# A helical minibinder against an AraC-type DNA-binding protein

A histidine sits amid the binding site on this AraC-type DNA-binding protein from Alphaproteobacteria, offering a ring for both packing and hydrogen bonding. The surrounding surface mixes hydrophobic side chains, exposed backbone and several arginines.

Target sequence, possibly a single domain: MLVRLMTGPNGSIIRAIASGESRTGQIARAIGWLKAHFREPFSGPDLAGLAGMSISSFHDHFRRATAMTPLQYQKQLRLQEARKLMLADRLDAAEAGYRVGYDSPSQFSREYRRLFGAPPQRDMGRLRALPQVALAI

Starting binder: NNDDEEEFRKEMRELAEEGFDLVKELEKRGVDLKAIVLLYNAAEHMETADEEEAKKLAKIVREFIKKYKNQ

All structures and binding effects here are computed predictions, not laboratory measurements.

Initially, binder helix 1 sets Phe20 against target His59 and Glu27 against target Ile55 and Ser56. Helix 2 runs from target Pro45 to Lys75. Below, residues belong to the binder unless labelled as the target's.

## The loop and helix 1

Carrying Asp50Glu, the binder is predicted to bind worse than the running best, the starting sequence. Loop residue Asp50 only grazes target Arg110 and Arg114. The longer glutamate forms a salt bridge with target Arg110 but also approaches target Glu111, where repulsion may offset the attraction.

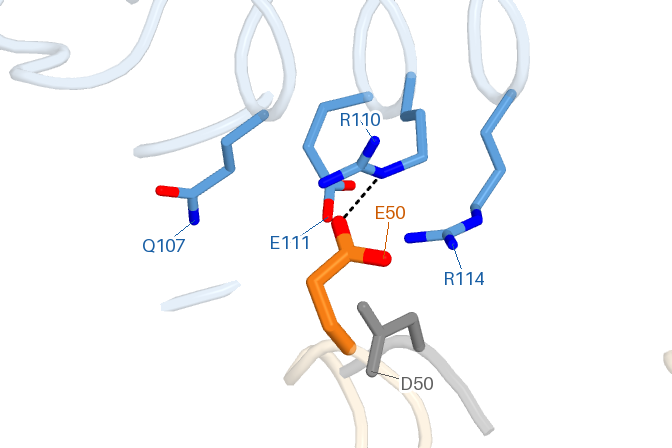
Asp50Glu near target Arg110, Glu111 and Arg114, with the old side chain gray, the new one orange and target residues blue. Here and below, any dashes link polar atoms that lie close in one sampled model; only those that persist from model to model count as bonds in the text.

The predicted outcome for Lys24Asn, against the running best, is a loss. Lys24 rests on target Ser56 and pairs with target Asp60. Asparagine hydrogen-bonds to the serine but gives up the salt bridge, apparently a poor trade.

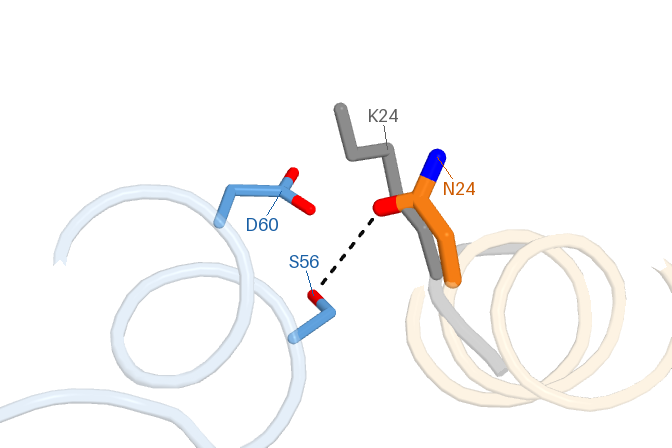
Lys24Asn beside target Ser56 and Asp60.

## Across the two helices

With Glu27Tyr and Tyr40Met applied, predicted binding is sharply reduced. Glu27 hydrogen-bonds to the backbone of target Ile55 and Ser56, while Tyr40 on helix 2 covers target Gly44, Pro45, Ile55 and His59. The variant cannot be placed reliably, and neither replacement can be blamed alone.

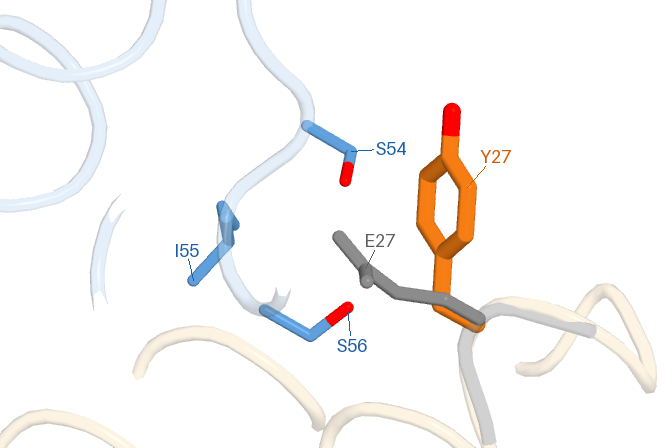
Glu27Tyr laid onto the earlier pose, near target Ser54, Ile55 and Ser56.

As for Leu33Gln on helix 2, the binder is expected to hold the target more tightly, and this becomes the running best. Both side chains merely brush target Ile55, and Glu47 loses its salt bridge to target Arg63. The contacts do not explain the gain.

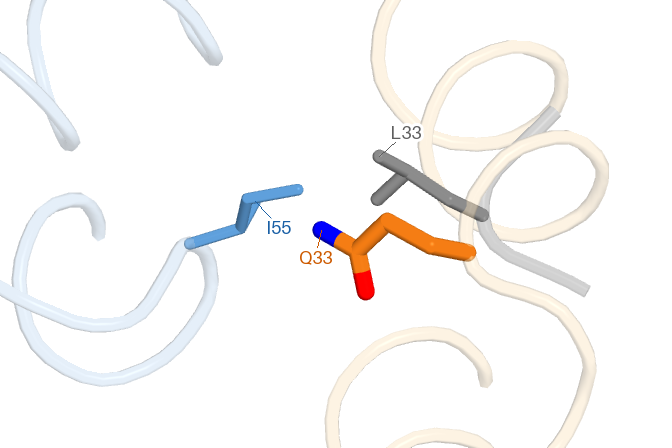
Leu33Gln beside target Ile55.

Carrying Glu44Trp, the binder is modelled to bind far worse than the running best. Glu44 on helix 2 lies against target Thr69 and Leu71, hydrogen-bonding to the leucine's backbone. Tryptophan yields no dependable placement, perhaps because its bulky ring does not fit.

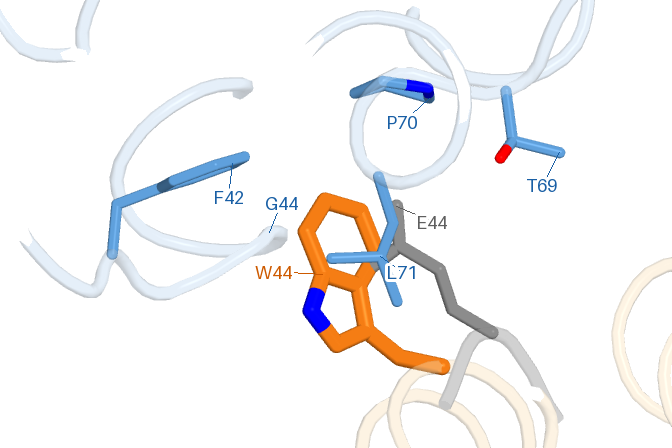
Glu44Trp among target Gly44, Thr69, Pro70 and Leu71.

The computed result for Arg9Glu with Lys24Leu is a loss against the running best. On helix 1, Glu9 removes a positive charge near target Arg114 but finds no lasting partner. Leu24 still touches target Ser56 but cannot pair with target Asp60. That echoes Lys24Asn, although either replacement could contribute.

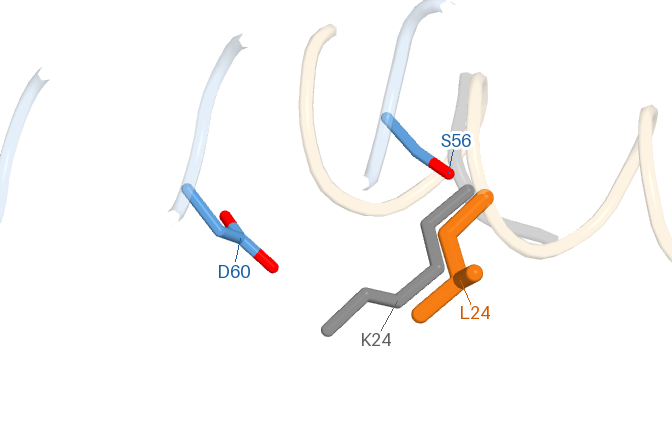
Lys24Leu beside target Ser56 and Asp60.

## The end of helix 2

With Glu47Met and Asp50Glu applied, predicted binding is enhanced, and both join the running best. Met47 trades a hydrogen bond to target Gln72 for light contact with target Thr69 and Gln72. Glu50 keeps the salt bridge to target Arg110 that Asp50 makes in this background, and adds packing on target Gln107 and Arg110, despite nearing target Glu111. Asp50Glu alone loses on the starting binder, so Met47 or the changed background may make the difference.

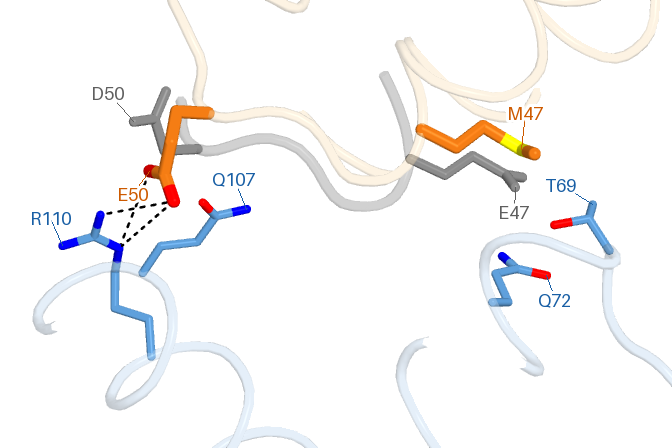
Asp50Glu and Glu47Met with target Thr69, Gln72, Gln107 and Arg110.

For Asn41Ser with Thr48Val, the prediction is tighter binding, and both are carried forward. Ser41 largely withdraws from target Pro45. Valine exchanges threonine's hydroxyl for a methyl and meets target Leu71 and Gln72 as well as Lys75, plausibly a better hydrophobic fit, though its contribution is not isolated. Meanwhile, Glu44 shifts its hydrogen bonding from target Thr69 and Leu71 to the backbone of target Gly44.

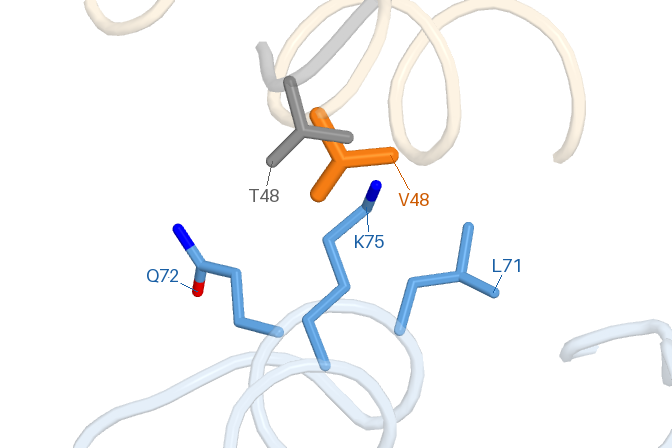
Thr48Val against target Leu71, Gln72 and Lys75.

## The aromatic centre and its flanks

Carrying Phe20Gln and Glu44Ala, the binder is predicted to bind far worse than the running best. The pair removes the ring lying on target His59 and the carboxylate bonded to target Gly44. No trustworthy pose emerges, so the new contacts are unknown.

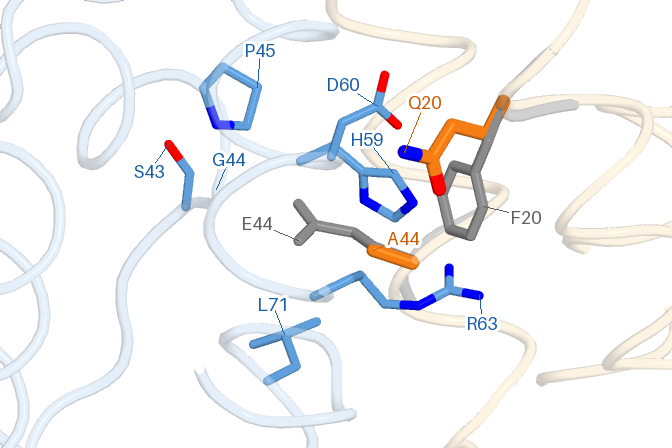
Glu44Ala and Phe20Gln laid onto the earlier pose, with target Gly44, His59 and Leu71.

The modelled outcome for Tyr40Phe with Glu44Asp, relative to the running best, is a large loss. Phenylalanine preserves the ring's packing but lacks the hydroxyl that now hydrogen-bonds to target His59. Asp44 still touches target Leu71 but loses the bond to target Gly44.

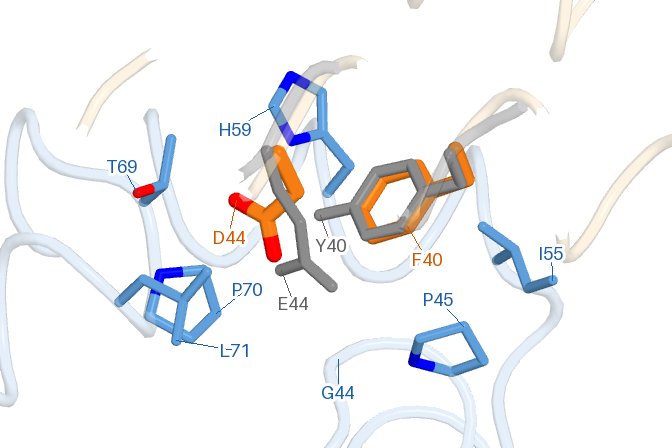
Tyr40Phe and Glu44Asp with target Gly44, Pro45, Ile55, His59 and Leu71.

With Glu5Tyr and Glu50Thr applied, binding is expected to be reduced. Both replacements remove salt bridges: Glu5 on helix 1 to target Arg114, and Glu50 to target Arg110. Tyr5 instead leans on target Arg110 and hydrogen-bonds to target Glu111, while Thr50 retains target Gln107. Even a new bridge from Glu6 to target Arg114 apparently fails to compensate.

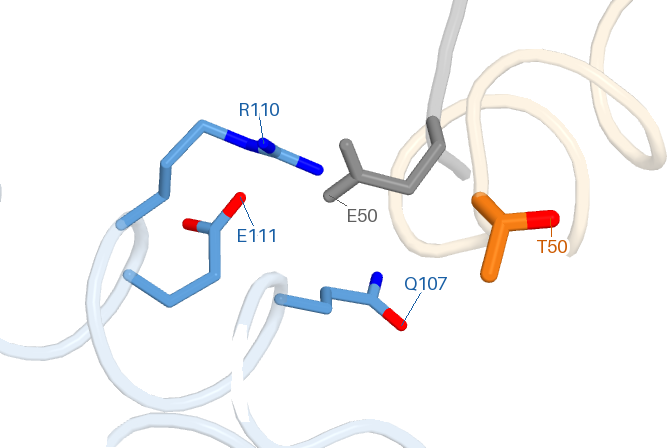
Glu50Thr near target Gln107, Arg110 and Glu111.

As for Glu44Asp alone, predicted binding is looser than for the running best. The shorter acid stays on target Leu71 but bonds to target Thr69 instead of Gly44, possibly placing its charge less favorably. This loss is milder than the one with Tyr40Phe included, suggesting that the tyrosine hydroxyl matters.

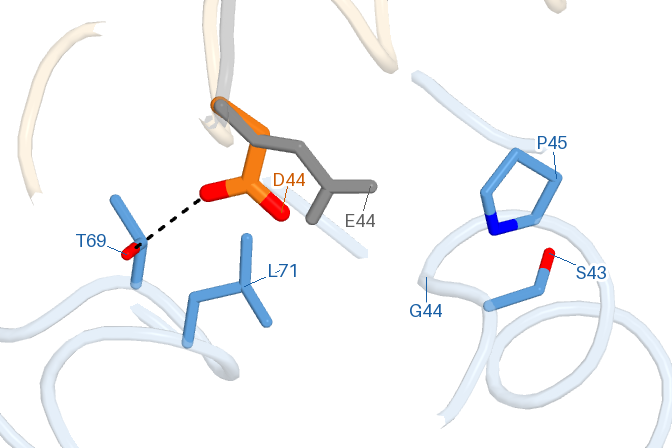
Glu44Asp among target Gly44, Thr69 and Leu71.

Carrying Arg9Lys and Glu44Asp, the binder is computed to bind worse than the running best. Lys9 leaves a positive charge beside target Arg114, and Asp44 keeps only its packing on target Leu71. The aspartate could account for this result by itself.

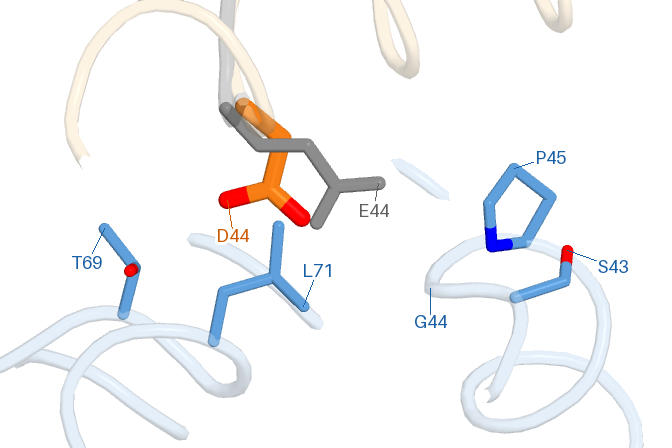
Glu44Asp with target Ser43, Gly44, Pro45, Thr69 and Leu71.

The predicted outcome for Leu38Glu with His45Arg is a wash, and the running best stands. On helix 2, position 38 has no persistent target contact with either side chain. Arg45 only skims target Leu71, where histidine packs, so that packing may be dispensable.

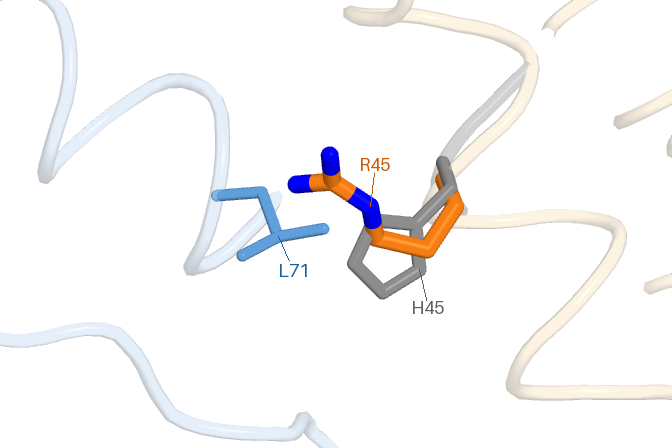
His45Arg beside target Leu71.

## The target's exposed backbone

With Glu27Ile applied, modelled binding is greatly reduced. Glutamate hydrogen-bonds to the backbone of target Ile55 and Ser56 and to the serine's side chain. Isoleucine's side chain can make none of these bonds and scarcely reaches the serine. Lys24 and Val37 also lose packing, suggesting that Glu27 helps seat both helices.

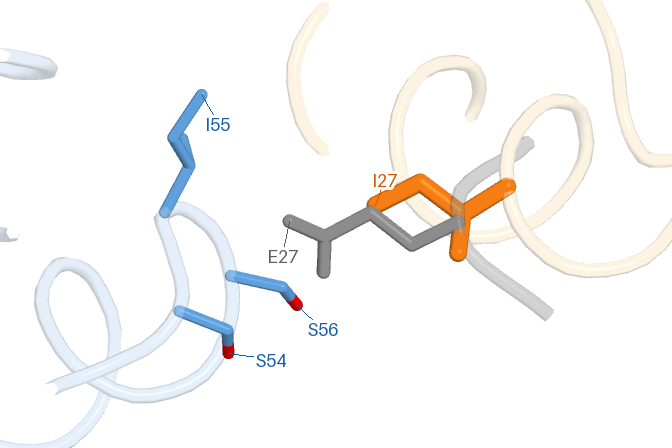
Glu27Ile near target Ser54, Ile55 and Ser56.

For Glu44Ser, predicted binding is about the same as for the running best, which keeps glutamate. Serine drops the bond to target Gly44 and hardly meets target Leu71. Those contacts therefore seem optional, and the trouble with aspartate and tryptophan more likely reflects misplaced charge and excess bulk.

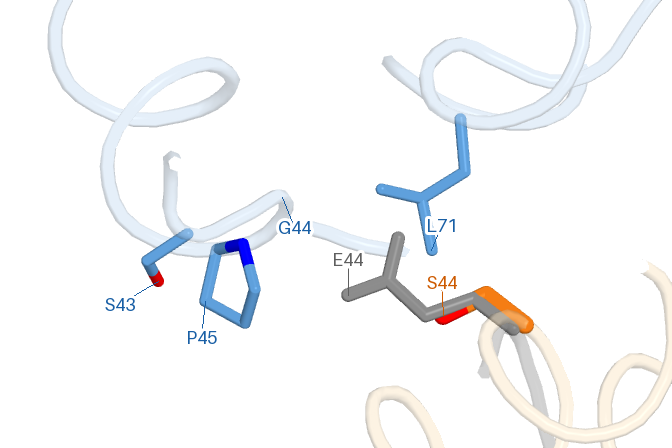
Glu44Ser near target Gly44, Pro45 and Leu71.

## The loop and adjoining helix

Carrying Glu5Asp and Glu50Leu, the binder is expected to bind worse than the running best. Asp5 keeps its charge but no longer bridges to target Arg114, perhaps for lack of reach. Leu50 touches target Arg110 without pairing charges. Again the two salt bridges disappear together, leaving their separate worth unknown.

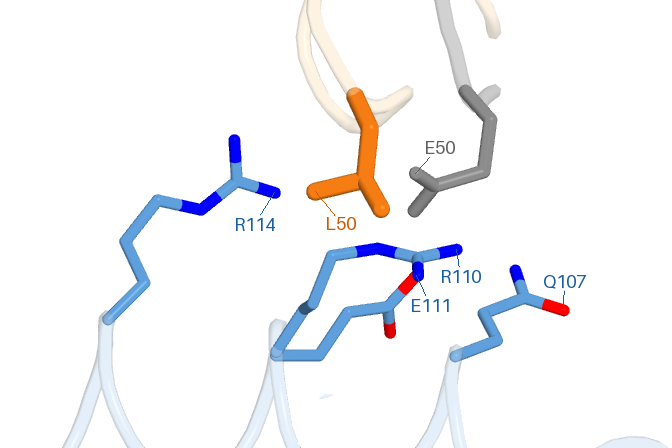
Glu50Leu near target Gln107, Arg110, Glu111 and Arg114.

The computed outcome for Val48Tyr, compared with the running best, is a loss. Tyrosine keeps valine's contacts with target Leu71, Gln72 and Lys75 and adds a hydrogen bond to target Thr69, while Glu44 switches its backbone bond from target Gly44 to Leu71. The contacts offer no clear explanation, though the ring may be too large.

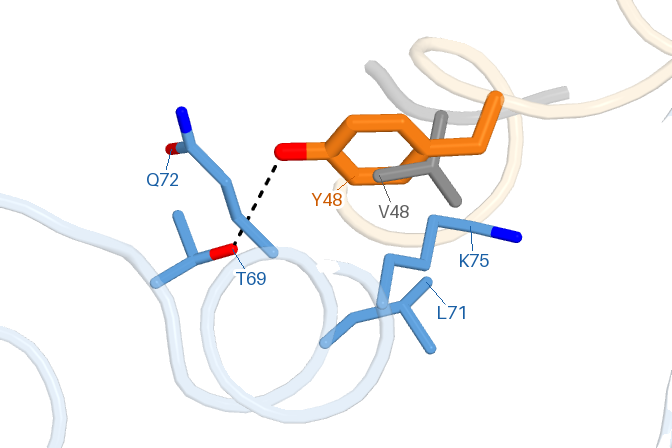
Val48Tyr with target Thr69, Leu71, Gln72 and Lys75.

## The whole interface

The best design carries Leu33Gln, Asn41Ser, Glu47Met, Thr48Val and Asp50Glu. It is predicted to bind far better than the start, with a confidently modelled interface.

Final sequence: NNDDEEEFRKEMRELAEEGFDLVKELEKRGVDQKAIVLLYSAAEHMMVAEEEEAKKLAKIVREFIKKYKNQ

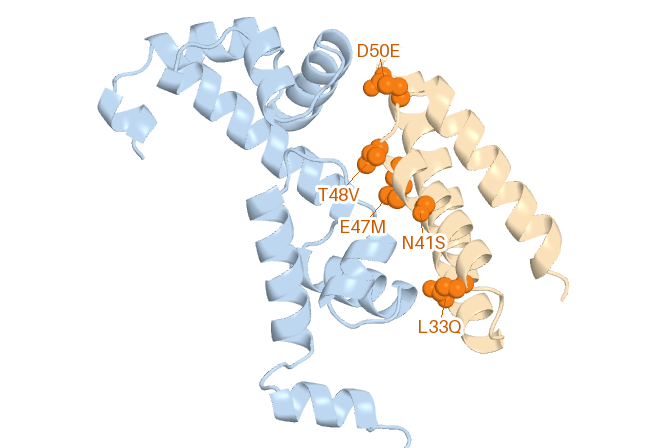
The final complex, with the target pale blue, the binder pale orange and side chains that differ from the start as orange spheres.

The predictions favor a glutamate at binder position 27, hydrogen-bonding to target Ile55 and Ser56, and a tyrosine at 40, offering both ring and hydroxyl to target His59. Phe20 probably supports that centre, although it is only tested in a pair. Around it, they favor long, complementary charges: Lys24 for target Asp60, and Glu5 and Glu50, judged together, for target Arg114 and Arg110.

On helix 2, they favor glutamine at 33, for unclear reasons, and a compact valine at 48 alongside Ser41. Met47 is favored in combination with Glu50. Position 44 accepts glutamate or serine, and positions 38 and 45 appear tolerant. They argue against tryptophan or aspartate at 44, tyrosine at 48, and exchanging the polar anchor at 27 for a hydrophobic side chain.